# Reading an antibody interface with an ArsR family regulator

A phenylalanine near the C terminus marked one edge of the site on this target, an ArsR family transcriptional regulator from an unclassified Acidovorax. The site also held nonpolar helical residues, glutamates and arginines. Nothing here was measured: the structures and the effects on binding all came from computational prediction.

Target sequence: MTRAPALRKLLAVEPLYRDEIFEVMGGQRIHVLQAIDELKRSGDLDTPGGPKHFRCRYRLTPKGRARAFGSPA

Starting antibody Fv: VH: QVHLVQSGSELKKPGASVKVSCKASGYIFTDRFMKWVRQAPGQGLEWMGWINPDTGKLAYAQGFTGRFVFSLDTSVDTAFLEISSLKTEDTGIYYCATDDSDDADSGDNLYLRLGVWGRGTLVTVSS VL: QSVLTQPPSASGTPGQSVNISCSGSSSDTGVFLAYWYQQLPGTAPKLLIYRIRRRASGVPDRFSGSKSDTSASLAISGLRSEDEADYYCATTDISTRSLLFGGGTKLTVL

Modelled complex:
């Protein structure tokens, strides 16, 4: 089972830096990275980037927020 | 400098009403949610909910959906908490609080860090 | 239903270190984003730590936060008499979109 649903719920609270995601989620880094990748592929997660990438926080898209609170995708 | 100034202590009898004010200064009032926290005497902190001054949307925590009303007067940057049909168990200190975020993020209604607090309003309900 | 448990009291002597624990009940998500507040006697609460270990503005670096699973810890090193206060952990209850406070820990500096 992927950890993507748990990560989606976490990011619904507020955007987090990458190190915060690892710290909050715990467990093996590879499973957290897989969850991040799954949310990016599904369109639930914005990709950090632009001129402030070293300070970027991961955040849900509007689609991701709707899914985190049980709305139909 | 961000400040929240709350109205003074209130002494009420059961069945009365009270309206606590929280005047904000040092920031754009509509940029940050106003949050309310209760503390009964000798007890811990209890989340009551929030109101968004930009949209008027609000949410009450479980147990605060009846006699408790959040409201605003944006012309004077003030939030209000009104409690009707007061009971002795409503005795406590009522805090307003807002986030200390200076982020430009179009955040969710879930910015729940309470970085700026009012000094609290003591409401005493006694027969 | 999630509950945040803190010891009701803690104590230390000046110059020592103290840890205050905060543990959640079993969570369906296993997710725990912790915040810490200090309440000095007769005053409003003050944000100390947000998002587990970030210090709020003006908070000295002798205050630090950490997390393990559904448990969080506030560490205070170089303990001072002015640190005598109530300390509350908090987290978000994702299912209700609310803040959940722990019961508080009364810290005594002997």
């Amino acid at each position: 089972m992927t950890r993507a649903p748990a990560l989606r719920k976490l990011l619904a609270v507020e955007p987090l830096y990458r190190d915060e995601i690892f710290e909050v989620m715990g467990g093996q880094r590879i499973h957290v990275l897989q969850a991040i990748d799954e949310l990016k592929r599904s369109g639930d997660l914005d990709t950090p980037g632009g001129p402030k990438h070293f300070r970027c926080r991961y955040r849900l898209t509007p689609k991701g927020r709707a899914r985190a609170f049980g709305s139909p995708a | 400098q961000v400040h929240l100034v709350q109205s003074g202590s209130e002494l009420k009898k059961p069945g009365a009403s009270v309206k606590v004010s929280c005047k904000a200064s040092g920031y754009i009032f509509t940029d940050r949610f106003m949050k309310w926290v209760r503390q009964a005497p000798g007890q811990g902190l209890e989340w009551m909910g929030w109101i968004n001054p930009d949209t008027g949307k609000l949410a009450y925590a479980q147990g605060f959906t009846g006699r408790f009303v959040f409201s605003l007067d944006t012309s004077v940057d003030t939030a209000f908490l009104e409690i009707s049909s007061l009971k002795t168990e409503d005795t406590g200190i009522y805090y307003c609080a807002t986030d200390d975020s200076d982020d430009a993020d179009s955040g969710d209604n879930l910015y729940l860090r309470l970085g700026v607090w009012g000094r609290g309003t003591l409401v005493t309900v006694s027969s | 239903q999630s509950v945040l448990t803190q010891p009701p009291s803690a104590s230390g002597t000046p110059g020592q270190s103290v840890n205050i624990s905060c543990s959640g009940s079993s969570s369906d998500t296993g997710v725990f984003l912790a915040y810490w507040y200090q309440q000095l006697p007769g005053t409003a609460p003050k944000l100390l730590i947000y998002r587990i270990r970030r210090r709020a503005s003006g908070v000295p670096d002798r205050f630090s936060g950490s997390k393990s699973d559904t448990s969080a810890s506030l560490a205070i090193s170089g303990l001072r008499s002015e640190d005598e206060a109530d300390y509350y952990c908090a987290t978000t209850d994702i299912s209700t979109r609310s803040l959940l406070f722990g019961g508080g820990t009364k810290l005594t500096v002997l």

Residues are numbered sequentially along each chain. Binder residues are labelled heavy or light, and all others belong to the target. Each design was compared with the template, the best design up to that point.

## The nonpolar patch and the CDR-H3 contacts

The light L33K/T92L mutant was predicted to bind far less avidly than the template. Light L33 in CDR-L1 had rested against target L10 and V24, and light T92 in CDR-L3 against V13. The mutant could not be placed reliably on the target. A charge in this nonpolar patch was a plausible cause, though the larger leucine may also have contributed.

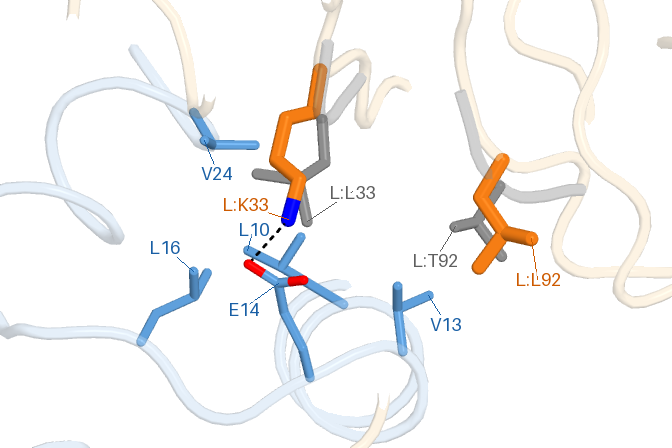
Light L33K/T92L near target L10, V13 and V24, with old side chains in gray, new ones in orange and target residues in blue. Here and below, any dashes link polar atoms that lie close in one sampled model; the discussion ignores those that don't recur across predictions.

Predicted binding, given heavy Y111Q and light R54K, stayed about level. In CDR-H3, the glutamine lost the tyrosine's packing against target E14 and P15, while the lysine in CDR-L2 kept the salt bridge to E20. Heavy F33, W50 and N52 picked up contacts with target A73, which may have offset the loss. The template was kept.

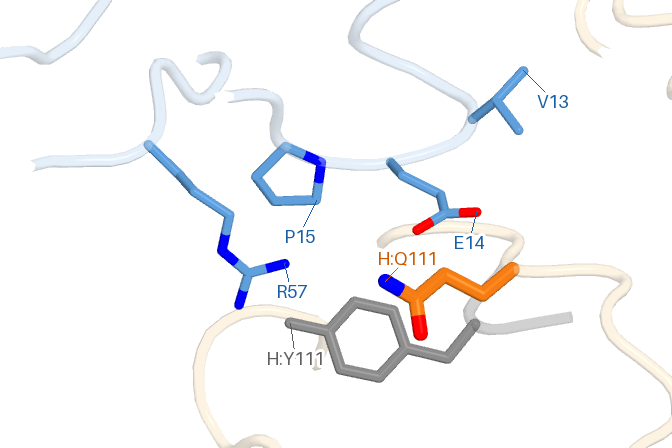
Heavy Y111Q near target V13, E14, P15 and R57.

Heavy D103P was expected to leave affinity essentially intact. The CDR-H3 aspartate had formed a salt bridge with target R57, whereas proline made no lasting contact. That ion pair apparently added little, as often happens when water competes for the charges. The substitution was not adopted.

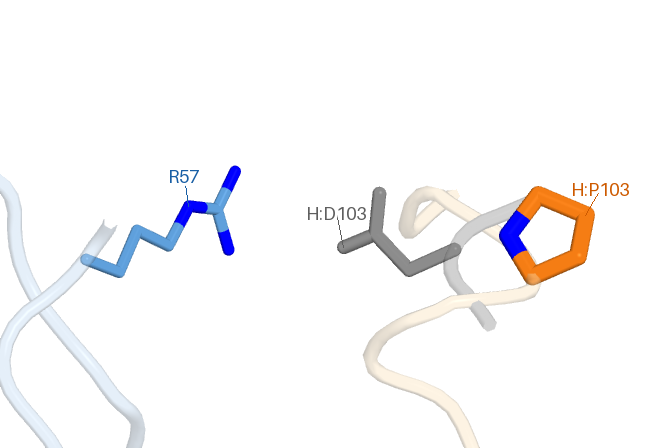
Heavy D103P near target R57.

The heavy L110I mutant was modelled to bind much as the template did, and was set aside. Leucine at this CDR-H3 position had lain against target F69, while isoleucine only grazed R57. The contacts did not explain why losing the packing cost so little.

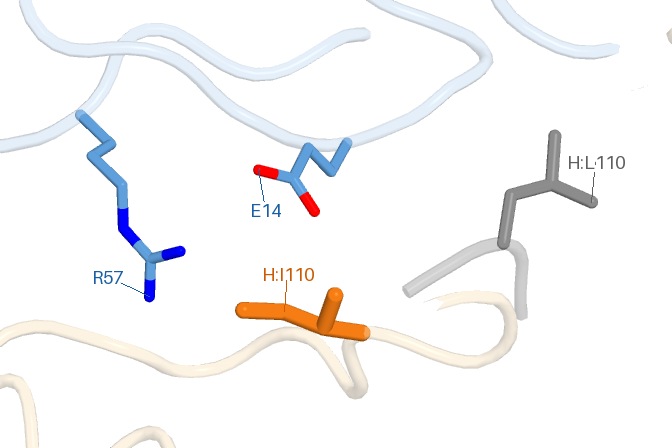
Heavy L110I near target E14 and R57, with the old binder superimposed on the new pose.

## CDR-L1 and the neighbouring loops

With light L33G, computed binding held roughly steady. Glycine gave up the leucine's packing on target L10 and only brushed V24. Elsewhere, light R51 reached target V24 and no longer sat close to the like charge of R57, heavy D102 paired with R57, and heavy N109 met P15. These shifts may have compensated, but the template kept its leucine.

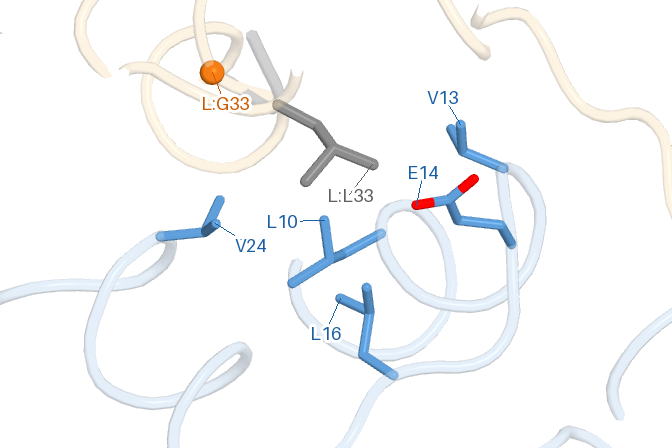
Light L33G near target L10, V13, L16 and V24.

Heavy Y111S was expected to make little difference to affinity and was not retained. Serine merely skimmed target V13 and E14, where tyrosine had covered E14 and P15. Together with the earlier glutamine, this suggested that the aromatic ring was dispensable in this template.

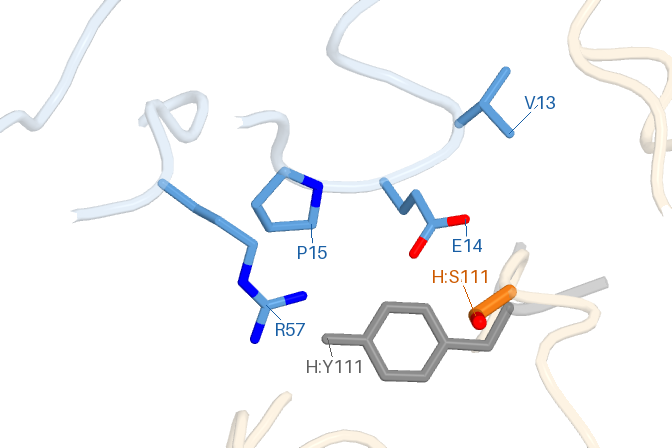
Heavy Y111S near target V13, E14, P15 and R57.

The light F32N mutant was predicted to bind about as avidly as the template, which stayed in place. Phenylalanine and asparagine each made only glancing contact with target V24, so this CDR-L1 side chain probably had little packing to lose.

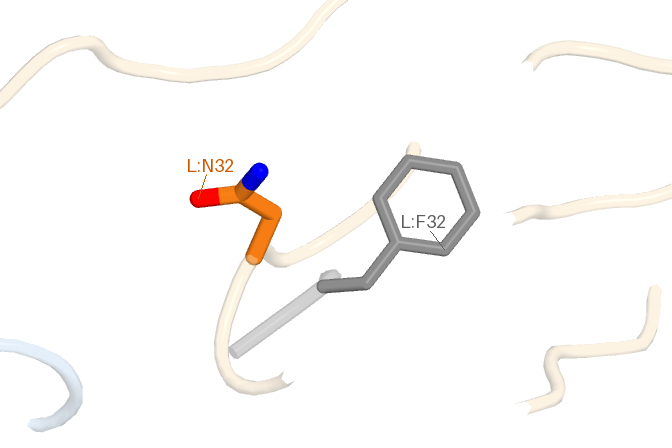
Light F32N, with no target residue near enough to be drawn.

Modelled binding, given heavy L110I and light R54S, remained about the same. The isoleucine again left target F69, this time grazing V13, and the serine lost the arginine's packing and salt bridge with E20. Neither interaction seemed essential here, and neither substitution was carried forward.

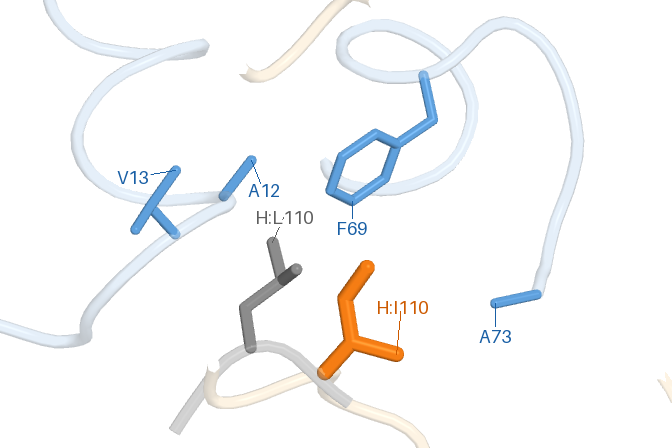
Heavy L110I near target A12, V13, F69 and A73.

Light L33K alone was expected to lower affinity and was rejected. Where leucine had contacted target L10 and V24, lysine again left the complex without a reliable pose. Since glycine had been tolerated, the likely problem was the arrival of a long, charged side chain. Lysine pays a high price for shedding water against a nonpolar surface.

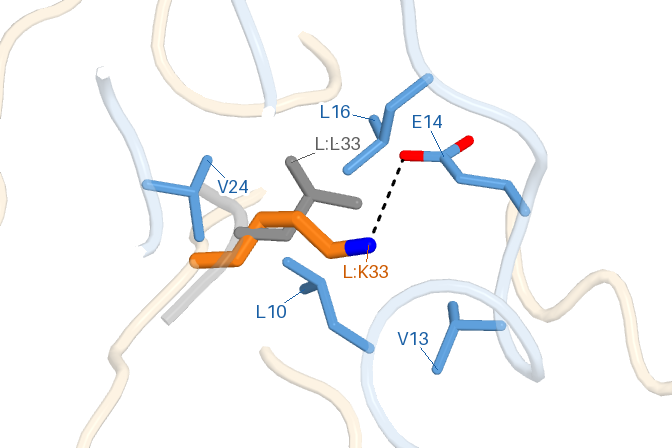
Light L33K near target L10, V13, L16 and V24.

## CDR-L3 and the surfaces around target F69, V24 and R59

The light T92V/R97K mutant was predicted to bind far more avidly and became the template. In CDR-L3, the valine touched target V13 more lightly than threonine had. The lysine preserved the arginine's packing on F69 and added a hydrogen bond to the A68 backbone.

Other loops joined in: heavy W50 settled against target F69, heavy K57 hydrogen-bonded to its backbone, and heavy N109 met P15, although light I52 left V24. A closer fit around F69 was a reasonable explanation for the gain, but neither substitution had been tested alone.

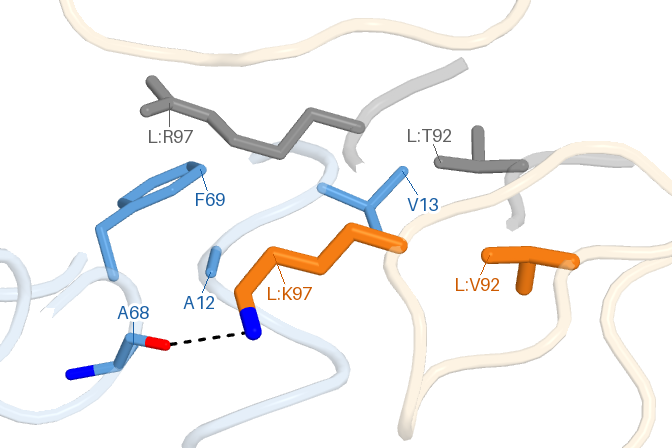
Light T92V/R97K near target A12, V13, A68 and F69.

Given light L33F, predicted binding dropped, and the leucine stayed. In this template leucine contacted target V24, while phenylalanine reached L10 as well. Extra contact thus did not guarantee a better design. The rigid ring may have been too bulky for a position that had earlier accepted glycine.

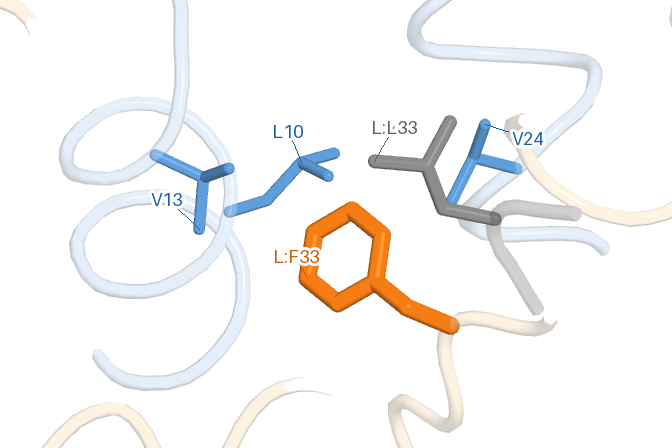
Light L33F near target L10, V13 and V24.

Heavy D31A/D105E was expected to reduce affinity and was dropped. Heavy position 31, in CDR-H1, had no stable target contact before or after. The longer glutamate in CDR-H3 kept the salt bridge to target R59, which heavy D103 now also engaged. These contacts offered no clear reason for the decline.

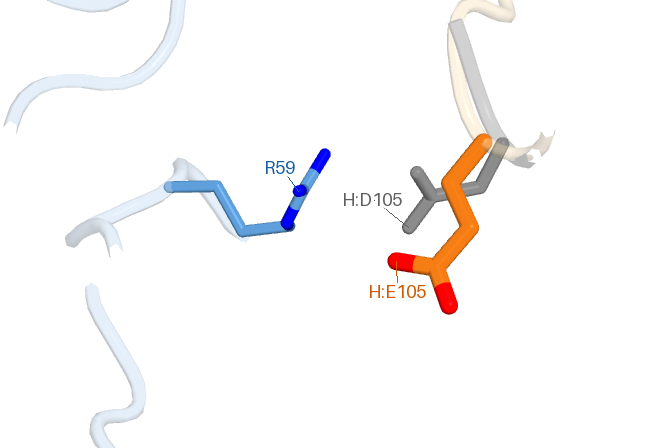
Heavy D105E near target R59.

The light K97L mutant was modelled to bind more avidly than the template and replaced it. Leucine surrendered the hydrogen bond to target A68 but packed against K9 as well as F69. Heavy N109 gained hydrogen bonds to the backbone of target L11 and A12, and heavy L110 met F69, while light I94 left K9. A nonpolar side chain probably suited the aromatic ring and the hydrocarbon stem of target K9, and it also removed a positive charge from that lysine's neighbourhood.

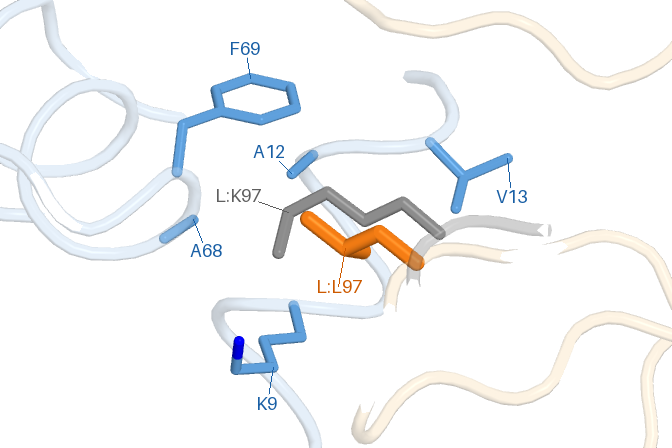
Light K97L near target K9, A12, V13, A68 and F69.

## Backbone contacts, the acidic patch and the flanking helices

Computed binding, given heavy L110P and light R54F, fell, so the template stood. Proline kept the leucine's packing on target V13 and F69 but lost the main-chain hydrogen bond with A12, consistent with its lack of an amide hydrogen. Phenylalanine lost the arginine's contact with Y17 and its salt bridge to E20. The earlier tolerance of serine at light position 54 pointed toward the proline, though that result came from a different template.

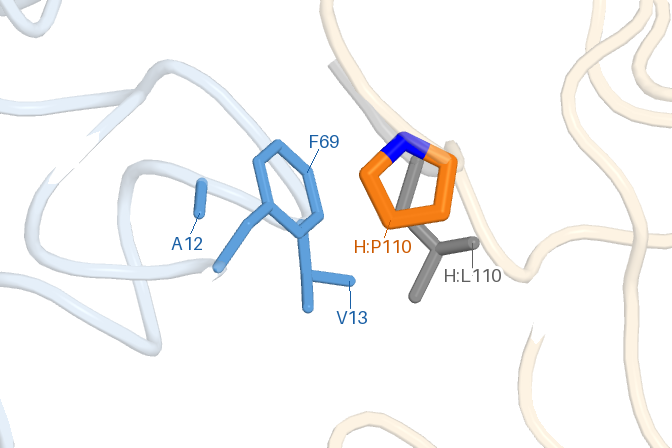
Heavy L110P near target A12, V13 and F69.

Heavy R113W with light F32D was expected to lower affinity sharply and was discarded. The CDR-H3 arginine had leaned on target E14, which tryptophan scarcely reached. The aspartate kept the main-chain hydrogen bond with V24. Although light S95 gained a hydrogen bond to target K9, heavy D108 lost its salt bridge to R65 and heavy N109 its bonds to L11 and A12. Both substitutions made the binder more negative, which may have been unfavorable near the target's glutamates.

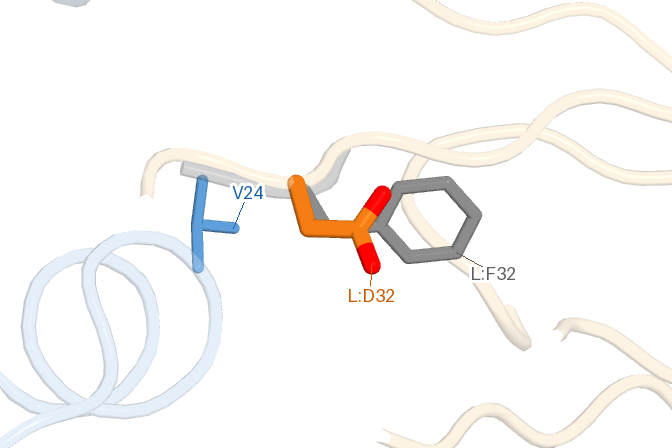
Light F32D near target V24.

The mutant carrying heavy D105E and light L97F was predicted to bind much like the template and was not adopted. Glutamate retained the salt bridge to target R59 but lost the aspartate's packing there. Phenylalanine extended the leucine's contacts from K9 and F69 to A12, V13 and A68. Light I94 shifted from target L10 to K9, and light V31 left M25. The substitutions could each have been neutral, or their effects could have cancelled.

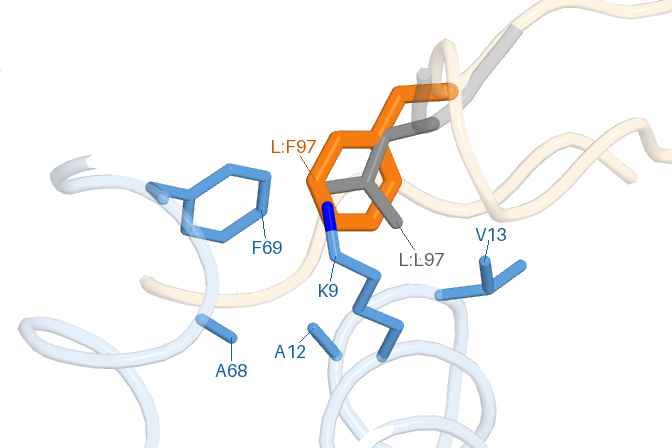
Light L97F near target K9, A12, V13, A68 and F69.

With light R51I/I94A, modelled binding dropped steeply, and the template was unchanged. Isoleucine in CDR-L2 still lay against target E14, L16 and E20 but could not replace the arginine's salt bridges to the glutamates. Alanine in CDR-L3 contacted K9 in place of A6 and L10. Light Y35 gained a hydrogen bond to target E14, but heavy D105 lost its salt bridge and heavy N109 its bonds to the target backbone. Lost charge pairing and lost nonpolar bulk were both plausible causes.

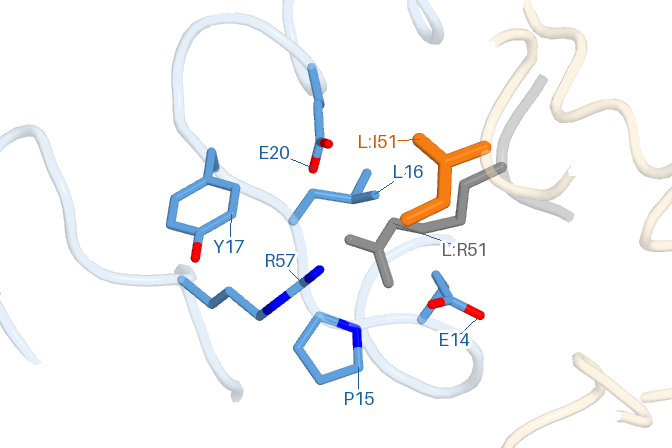
Light R51I near target E14, L16, E20 and R57.

Light G30A/L97T was expected to weaken binding and was not kept. In CDR-L1, alanine, like glycine, made only slight contact near target V24 and M25. Threonine lost the leucine's packing on K9 and barely reached F69, while heavy D108 lost its salt bridge to R65 and light T29 left A6. The shorter, polar threonine probably filled its site poorly, although replacing glycine could also have strained CDR-L1.

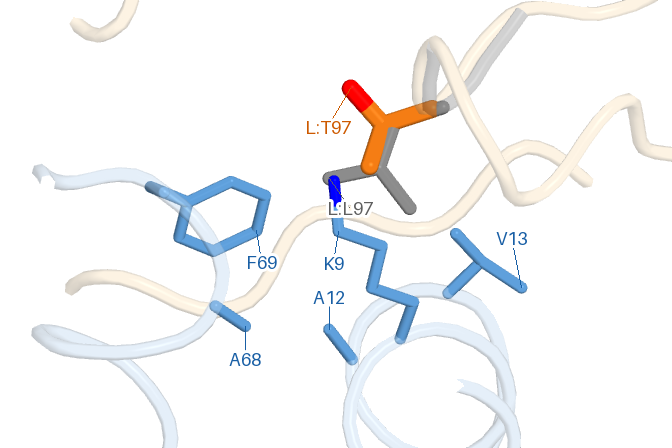
Light L97T near target K9, A12, V13, A68 and F69.

## The interface as a whole

The best design carried light T92V/R97L relative to the start, with the leucine reached by way of lysine. It was predicted to bind far better than the starting antibody, and its interface was modelled with confidence.

Final sequence: VH: QVHLVQSGSELKKPGASVKVSCKASGYIFTDRFMKWVRQAPGQGLEWMGWINPDTGKLAYAQGFTGRFVFSLDTSVDTAFLEISSLKTEDTGIYYCATDDSDDADSGDNLYLRLGVWGRGTLVTVSS VL: QSVLTQPPSASGTPGQSVNISCSGSSSDTGVFLAYWYQQLPGTAPKLLIYRIRRRASGVPDRFSGSKSDTSASLAISGLRSEDEADYYCATVDISTLSLLFGGGTKLTVL

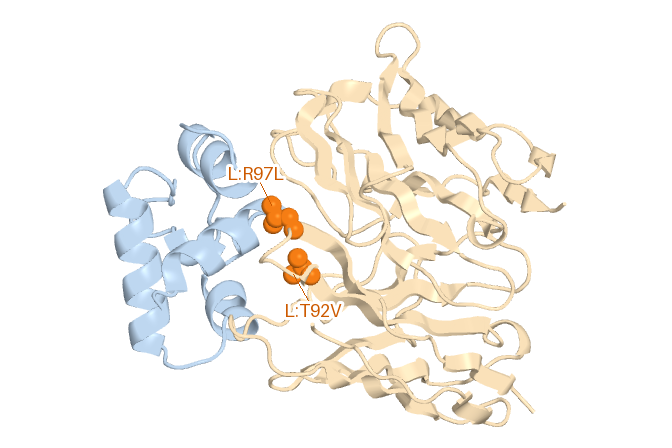
The final complex, with the target in pale blue, the binder in pale orange and the light T92V/R97L side chains as orange spheres.

The predictions favored a nonpolar surround for target F69, supplied by light L97 and heavy F33, W50 and L110. The clearest evidence was at light position 97, where leucine outperformed lysine. In paired substitutions, phenylalanine there appeared acceptable and threonine less so. Valine at light position 92 accompanied the large gain, but its own share remained unknown.

The favored design also matched charges, with light R51 facing target E14 and E20, heavy R113 beside E14, and heavy D105 and D108 facing R59 and R65. Light I94 covered target A6 and L10, while heavy N109 and L110 hydrogen-bonded to the target backbone around A12. Heavy positions 103 and 111 were more forgiving, at least in the starting template.

The predictions argued directly against lysine or phenylalanine at light position 33, where an uncharged side chain of modest size sufficed. Less directly, because the substitutions came in pairs, they argued against proline at heavy position 110, aspartate at light position 32, shrinking light I94, and replacing light R51 or heavy R113 beside the target's acidic patch.